# A helical minibinder against a Rhodobacterales chemotaxis protein

The binder covered a long, mostly helical surface of a chemotaxis protein from Rhodobacterales. Aliphatic side chains lined one end of this surface, and charged ones clustered toward the other. Two binder helices lay along it.

Target sequence, possibly a single domain: MTPTFQSRRTSLVPIAAALQAATVEYAESRLAFEKVSQELQAARLCQAPERVELADQSDAAVEAMEVSQERVANLMAGLQAMGGLSDFYAFVSAHNRDAT

Starting design, 93 residues: RRRRRRRLLSSEDEERERRRIRRLESRLLEYLLEFAKIAIEVLEESDDDDDDDDELTKALTFDLYRIRDIMSSSDGVTDEQREQLQSLISAIQ

The two are predicted to dock like this:
Amino acid sequence: MTPTFQSRRTSLVPIAAALQAATVEYAESRLAFEKVSQELQAARLCQAPERVELADQSDAAVEAMEVSQERVANLMAGLQAMGGLSDFYAFVSAHNRDAT
Amino acid sequence: RRRRRRRLLSSEDEERERRRIRRLESRLLEYLLEFAKIAIEVLEESDDDDDDDDELTKALTFDLYRIRDIMSSSDGVTDEQREQLQSLISAIQ
């Protein structure tokens, strides 16, 4: 019963893809924040009443950025907990045996 | 003196939000750069024509350029982070 090293070498591709998705969501929320900030700046100059709602929208955009950043943090913590280093050491050990 | 109760607190609130964003982006960049470093070390140790290595290289390339885009819009990027990103991009090319 020989374990398969290929299946034990955890591909980082799914993690890279999940990080990509979370980073896209972060970037979209970041863009939304900048749009609201531009509108808020204009509303402040005119003392427009929508300043309060725009400030609330700004807070919501920052919260969305925080959610996306937390997702990245959780993915990195999951990589460490899944033994990403352990899979890395197993890969290196198998590679060194073959190089002999 | 018509209405002096209107507040300008929104500009102070905006400054607080931008500080919060700088902290979020700094942590985000730290995580993404750490992942990129791990992935490149895996690719360099592999030195194979593995199909998974090709897919990881494509995904990592996309992630590195996304990190660069985030850094270009961020106020809190250190010179060390910029140097690390450039080194990682060079290593994957």

All structures and binding effects described here were predicted by computation, and none was measured. Each mutant of the binder was built on the running best and compared with it.

## The charged centre and its flanks

In the Arg20Met mutant, predicted recognition of the target was far poorer. Arg20, in binder helix 1, had rested against target Val62 and formed a salt bridge with target Glu66. Methionine only grazed both, and a bridge from binder Arg18 to target Glu34 also vanished. Losing the positive charge beside Glu66 was a likely cause.

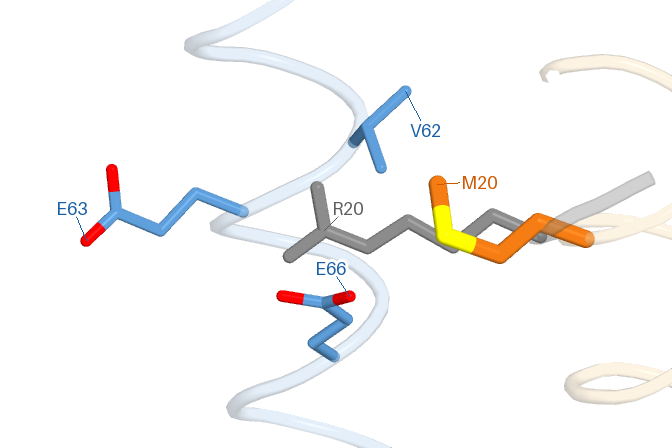
Arg20Met near target Val62, Glu63 and Glu66, with the old side chain gray, the new one orange and target residues blue. Throughout, dashed lines are the polar contacts of just the one model drawn; the discussion ignores those that don't recur across predictions.

Glu25Ala seemed to hurt predicted binding severely. Glu25, also in helix 1, had made a hydrogen bond to target Tyr26 and a salt bridge with target Arg30. Alanine can form neither through its side chain, and the mutant could not be placed reliably on the target.

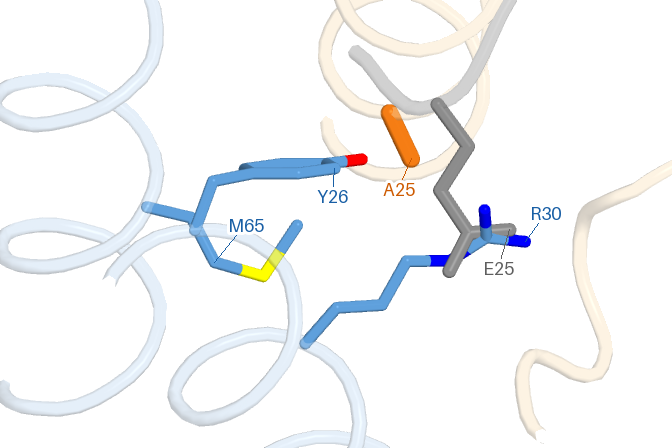
Glu25Ala with target Tyr26, Arg30 and Met65.

With Arg66Leu, the modelled interaction benefited. Arg66, in binder helix 2, had touched target Thr23, whereas leucine lay against both Thr23 and Val24. Binder Leu32 also shifted from target Leu19 to Thr23. The methyl groups of this patch probably suited a compact hydrocarbon better than a long, charged side chain. This mutant became the running best.

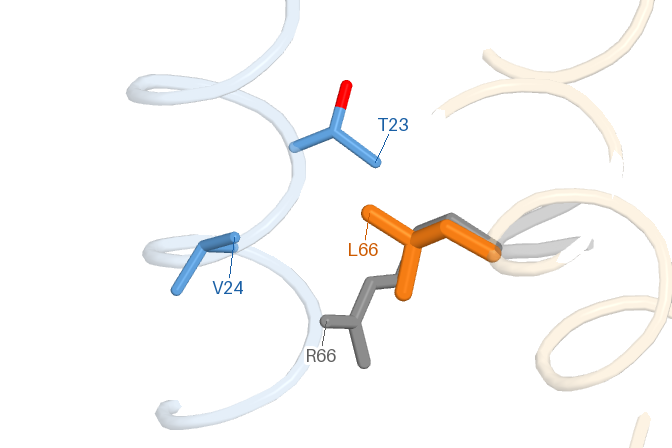
Arg66Leu beside target Thr23 and Val24.

Ser11Asp with Glu41Ala brought neither gain nor loss in predicted binding. Neither helix 1 residue had held a steady contact, and Asp11 still made none. Ala41 reached target Phe91 and Val92, but binder Phe35 lost target Leu12 and Ile15, so the changes may have offset each other. The pair was not kept.

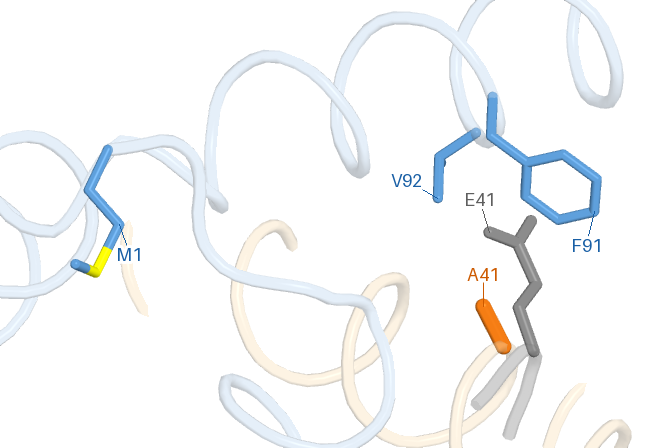
Glu41Ala with target Met1, Phe91 and Val92.

Computed recognition was much poorer in the Glu25Lys mutant. Lysine replaced the acid that had engaged target Tyr26 and Arg30, and again no dependable binding geometry emerged. Repulsion from Arg30 was plausible, although the alanine result suggested that losing the carboxylate was damaging enough.

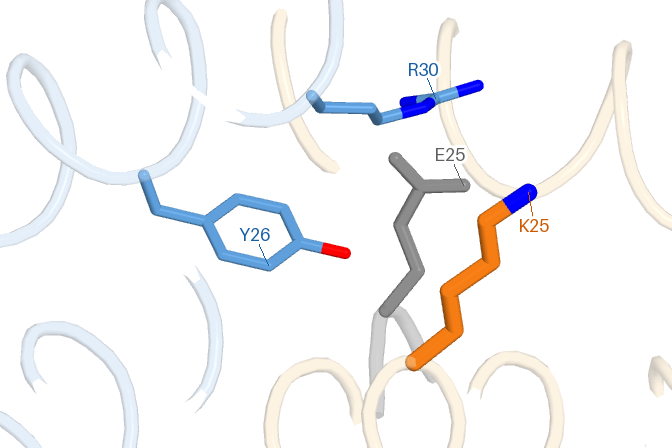
Glu25Lys near target Tyr26 and Arg30.

## The Ala16 patch and the face of helix 1

Ala59His with Asp63Ile appeared to help predicted binding. Both helix 2 residues had only brushed the target near Ala16. His59 now covered target Ala16 and Ala17 and donated or accepted a hydrogen bond at Gln20, while Ile63 settled against target Ala16, Leu19 and Gln20. Filling this largely nonpolar patch and removing a charge from it could explain the gain, though neither mutation was tested alone. The double mutant became the running best.

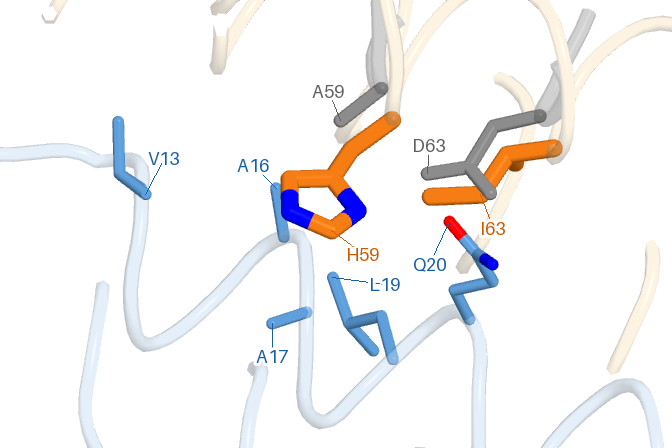
Ala59His and Asp63Ile with target Val13, Ala16, Ala17, Leu19 and Gln20.

The modelled interaction was essentially unaffected by Glu14Ser with Arg20Lys. In helix 1, serine gave up the salt bridge from Glu14 to target Arg44. Lysine, unlike the earlier methionine, preserved both the contact with target Val62 and the bridge to Glu66, supporting the inference that charge mattered at position 20. The running best stood.

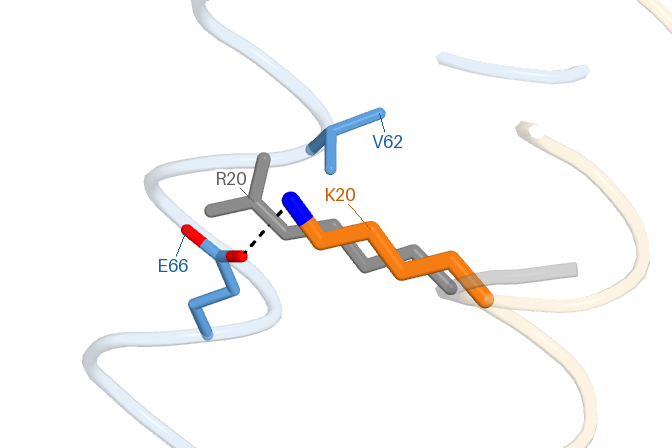
Arg20Lys beside target Val62 and Glu66.

The Phe35Asn mutant was predicted to bind far worse and was dropped. From helix 1, the phenyl ring had spanned target Ile15, Ala16, Leu19 and Met76. Asparagine retained only Leu19 and Met76, and the binder shifted, bringing its Ile38 against target Leu85 and Tyr89. A small polar amide presumably could not fill this hydrophobic site.

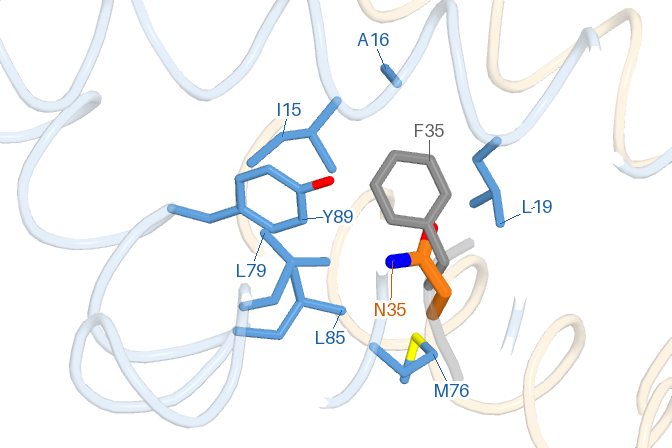
Phe35Asn with target residues including Ile15, Ala16, Leu19 and Met76.

In the Glu55Val mutant, predicted recognition remained intact. Both glutamate and valine, in helix 2, leaned on target Val13. Making this contact more hydrophobic offered no evident advantage, and the mutation was not retained.

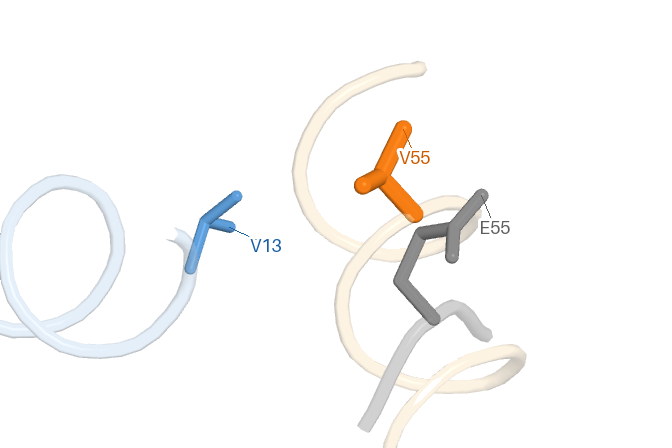
Glu55Val next to target Val13.

Leu24Ala seemed not to matter for computed binding. The helix 1 leucine had lain across target Met65, Glu66 and Gln69, whereas alanine scarcely reached Gln69. New contacts elsewhere, including a hydrogen bond from binder Ser73 to target Arg30, may have compensated, but the tolerance was not clearly explained. The running best kept its leucine.

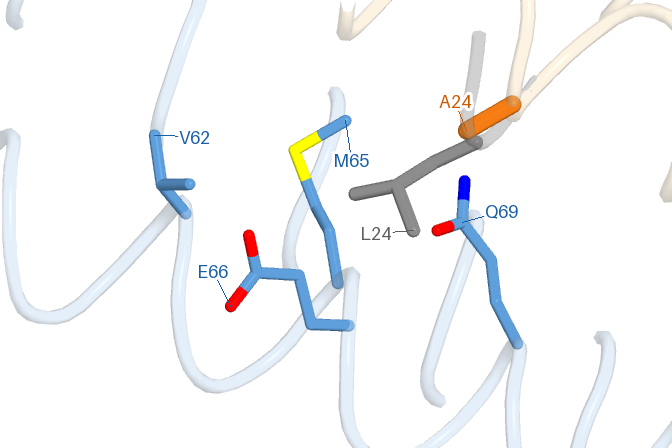
Leu24Ala with target Val62, Met65, Glu66 and Gln69.

## The two ends of the interface

The predicted interaction suffered with Leu56Asp, which was discarded. Leu56, in helix 2, had sat against target Leu12. Aspartate stayed there and added a salt bridge with target Arg9 and hydrogen bonds to target Ser11 and the backbone of Leu12 and Val13. However, binder Glu55 lost target Val13, and binder Ile63 lost target Leu19. The new bonds probably failed to repay the cost of stripping water from a charge beside nonpolar side chains.

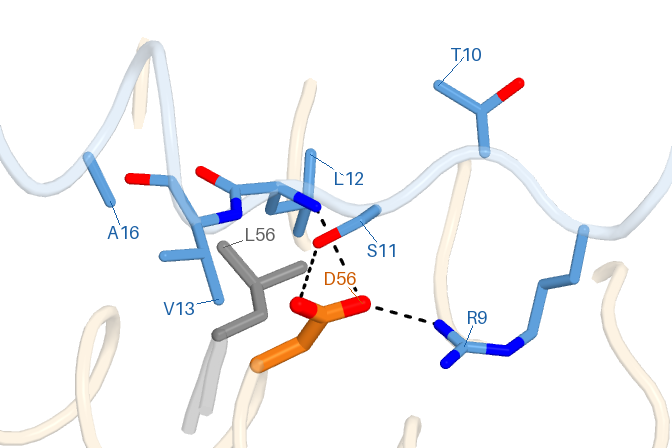
Leu56Asp with target residues including Arg9, Ser11, Leu12 and Val13.

Ser11Glu produced no predicted gain or loss and was set aside. Like serine and aspartate before it, glutamate found no stable partner from this helix 1 position, which apparently lay outside the interface.

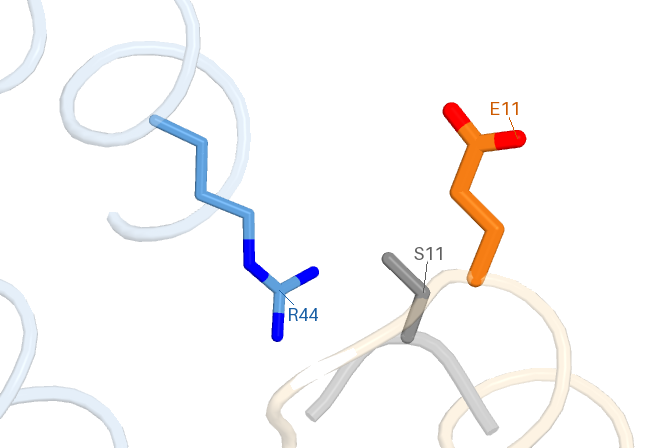
Ser11Glu and target Arg44.

Modelled recognition was preserved in the His59Leu mutant. Leucine still covered target Ala16 and Ala17 from helix 2, but lacked the hydrogen bond to target Gln20. That bond therefore appeared dispensable, at least when the alanines remained covered. Histidine stayed in the running best.

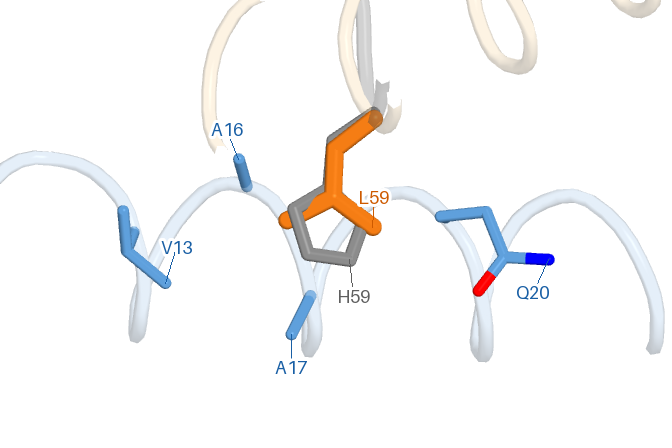
His59Leu with target Val13, Ala16, Ala17 and Gln20.

## The polar rim

Glu25Asp with Arg27Asn, both in helix 1, seemed to make no difference to predicted binding. The shorter acid maintained hydrogen bonding to target Tyr26 and the salt bridge with Arg30, while Asn27 met target Gln69 more fully than arginine had. Set beside the alanine and lysine mutants, this suggested that the carboxylate at position 25 mattered more than its reach. Neither mutation was carried forward.

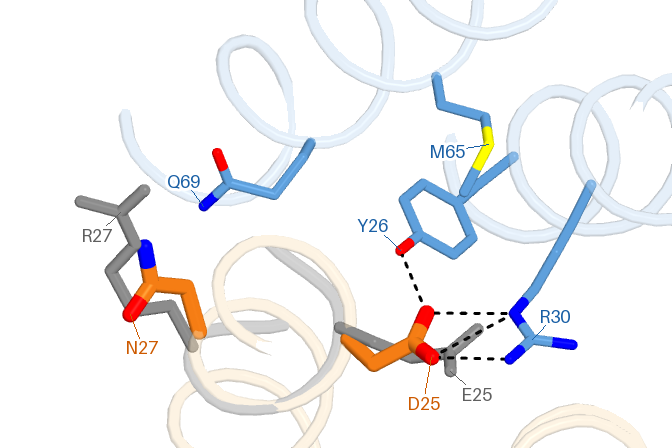
Glu25Asp and Arg27Asn with target Tyr26, Arg30, Met65 and Gln69.

Ser10Glu left the computed interaction about the same and was not adopted. Serine, early in helix 1, had been at the limit of contact with target Arg44. Glutamate lay against that arginine but formed no salt bridge, perhaps explaining why the opposite charges yielded no benefit.

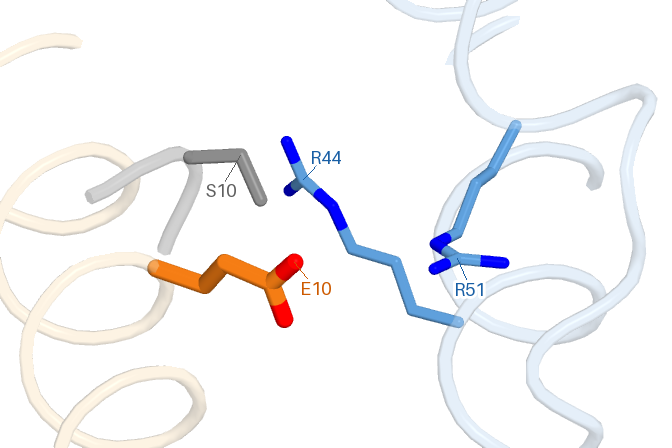
Ser10Glu near target Arg44 and Arg51.

Arg27Ser with Phe62Gln was likewise neither a gain nor a loss in predicted binding. In helix 1, serine turned a glancing contact with target Gln69 into a hydrogen bond. In helix 2, glutamine kept the ring's contact with target Gln20 but lost Val24. The effects may have cancelled, or both may have been small, and the running best was unchanged.

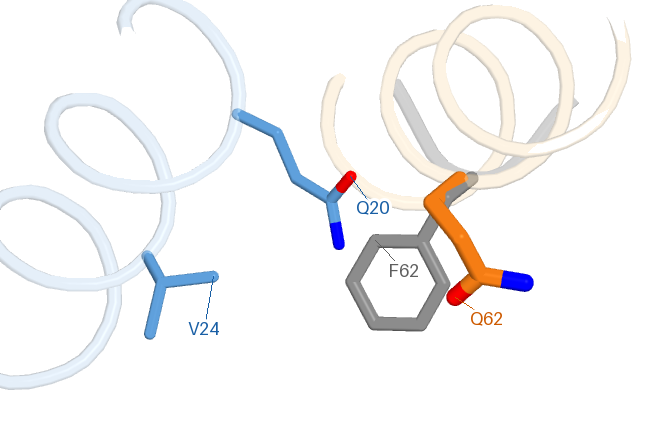
Phe62Gln beside target Gln20 and Val24.

## The interface as a whole

The best design carried Ala59His, Asp63Ile and Arg66Leu, all in helix 2. Its interface was modelled with confidence, and it was predicted to bind far better than the starting design.

Final sequence: RRRRRRRLLSSEDEERERRRIRRLESRLLEYLLEFAKIAIEVLEESDDDDDDDDELTKHLTFILYLIRDIMSSSDGVTDEQREQLQSLISAIQ

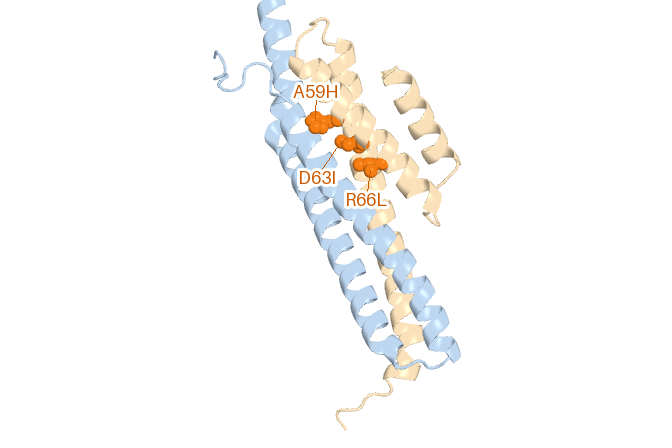
The final complex, with the target pale blue, the binder pale orange and side chains that differ from the start as orange spheres.

In helix 1, the predictions favored an acid at binder position 25 facing target Tyr26 and Arg30, a basic residue at 20 facing target Glu66, and a large hydrophobic ring at 35 over target Ile15, Ala16, Leu19 and Met76. In helix 2, they favored leucine at 56 and 66, against target Leu12 and Thr23/Val24 respectively, and histidine or leucine at 59 together with isoleucine at 63 around target Ala16. Binder positions 10, 11, 14, 24, 27, 41, 55 and 62 tolerated the substitutions tried, several only in pairs.

The predictions argued against removing the charge at 20, removing or reversing it at 25, and placing small polar residues at 35 or 56, even where these added hydrogen bonds.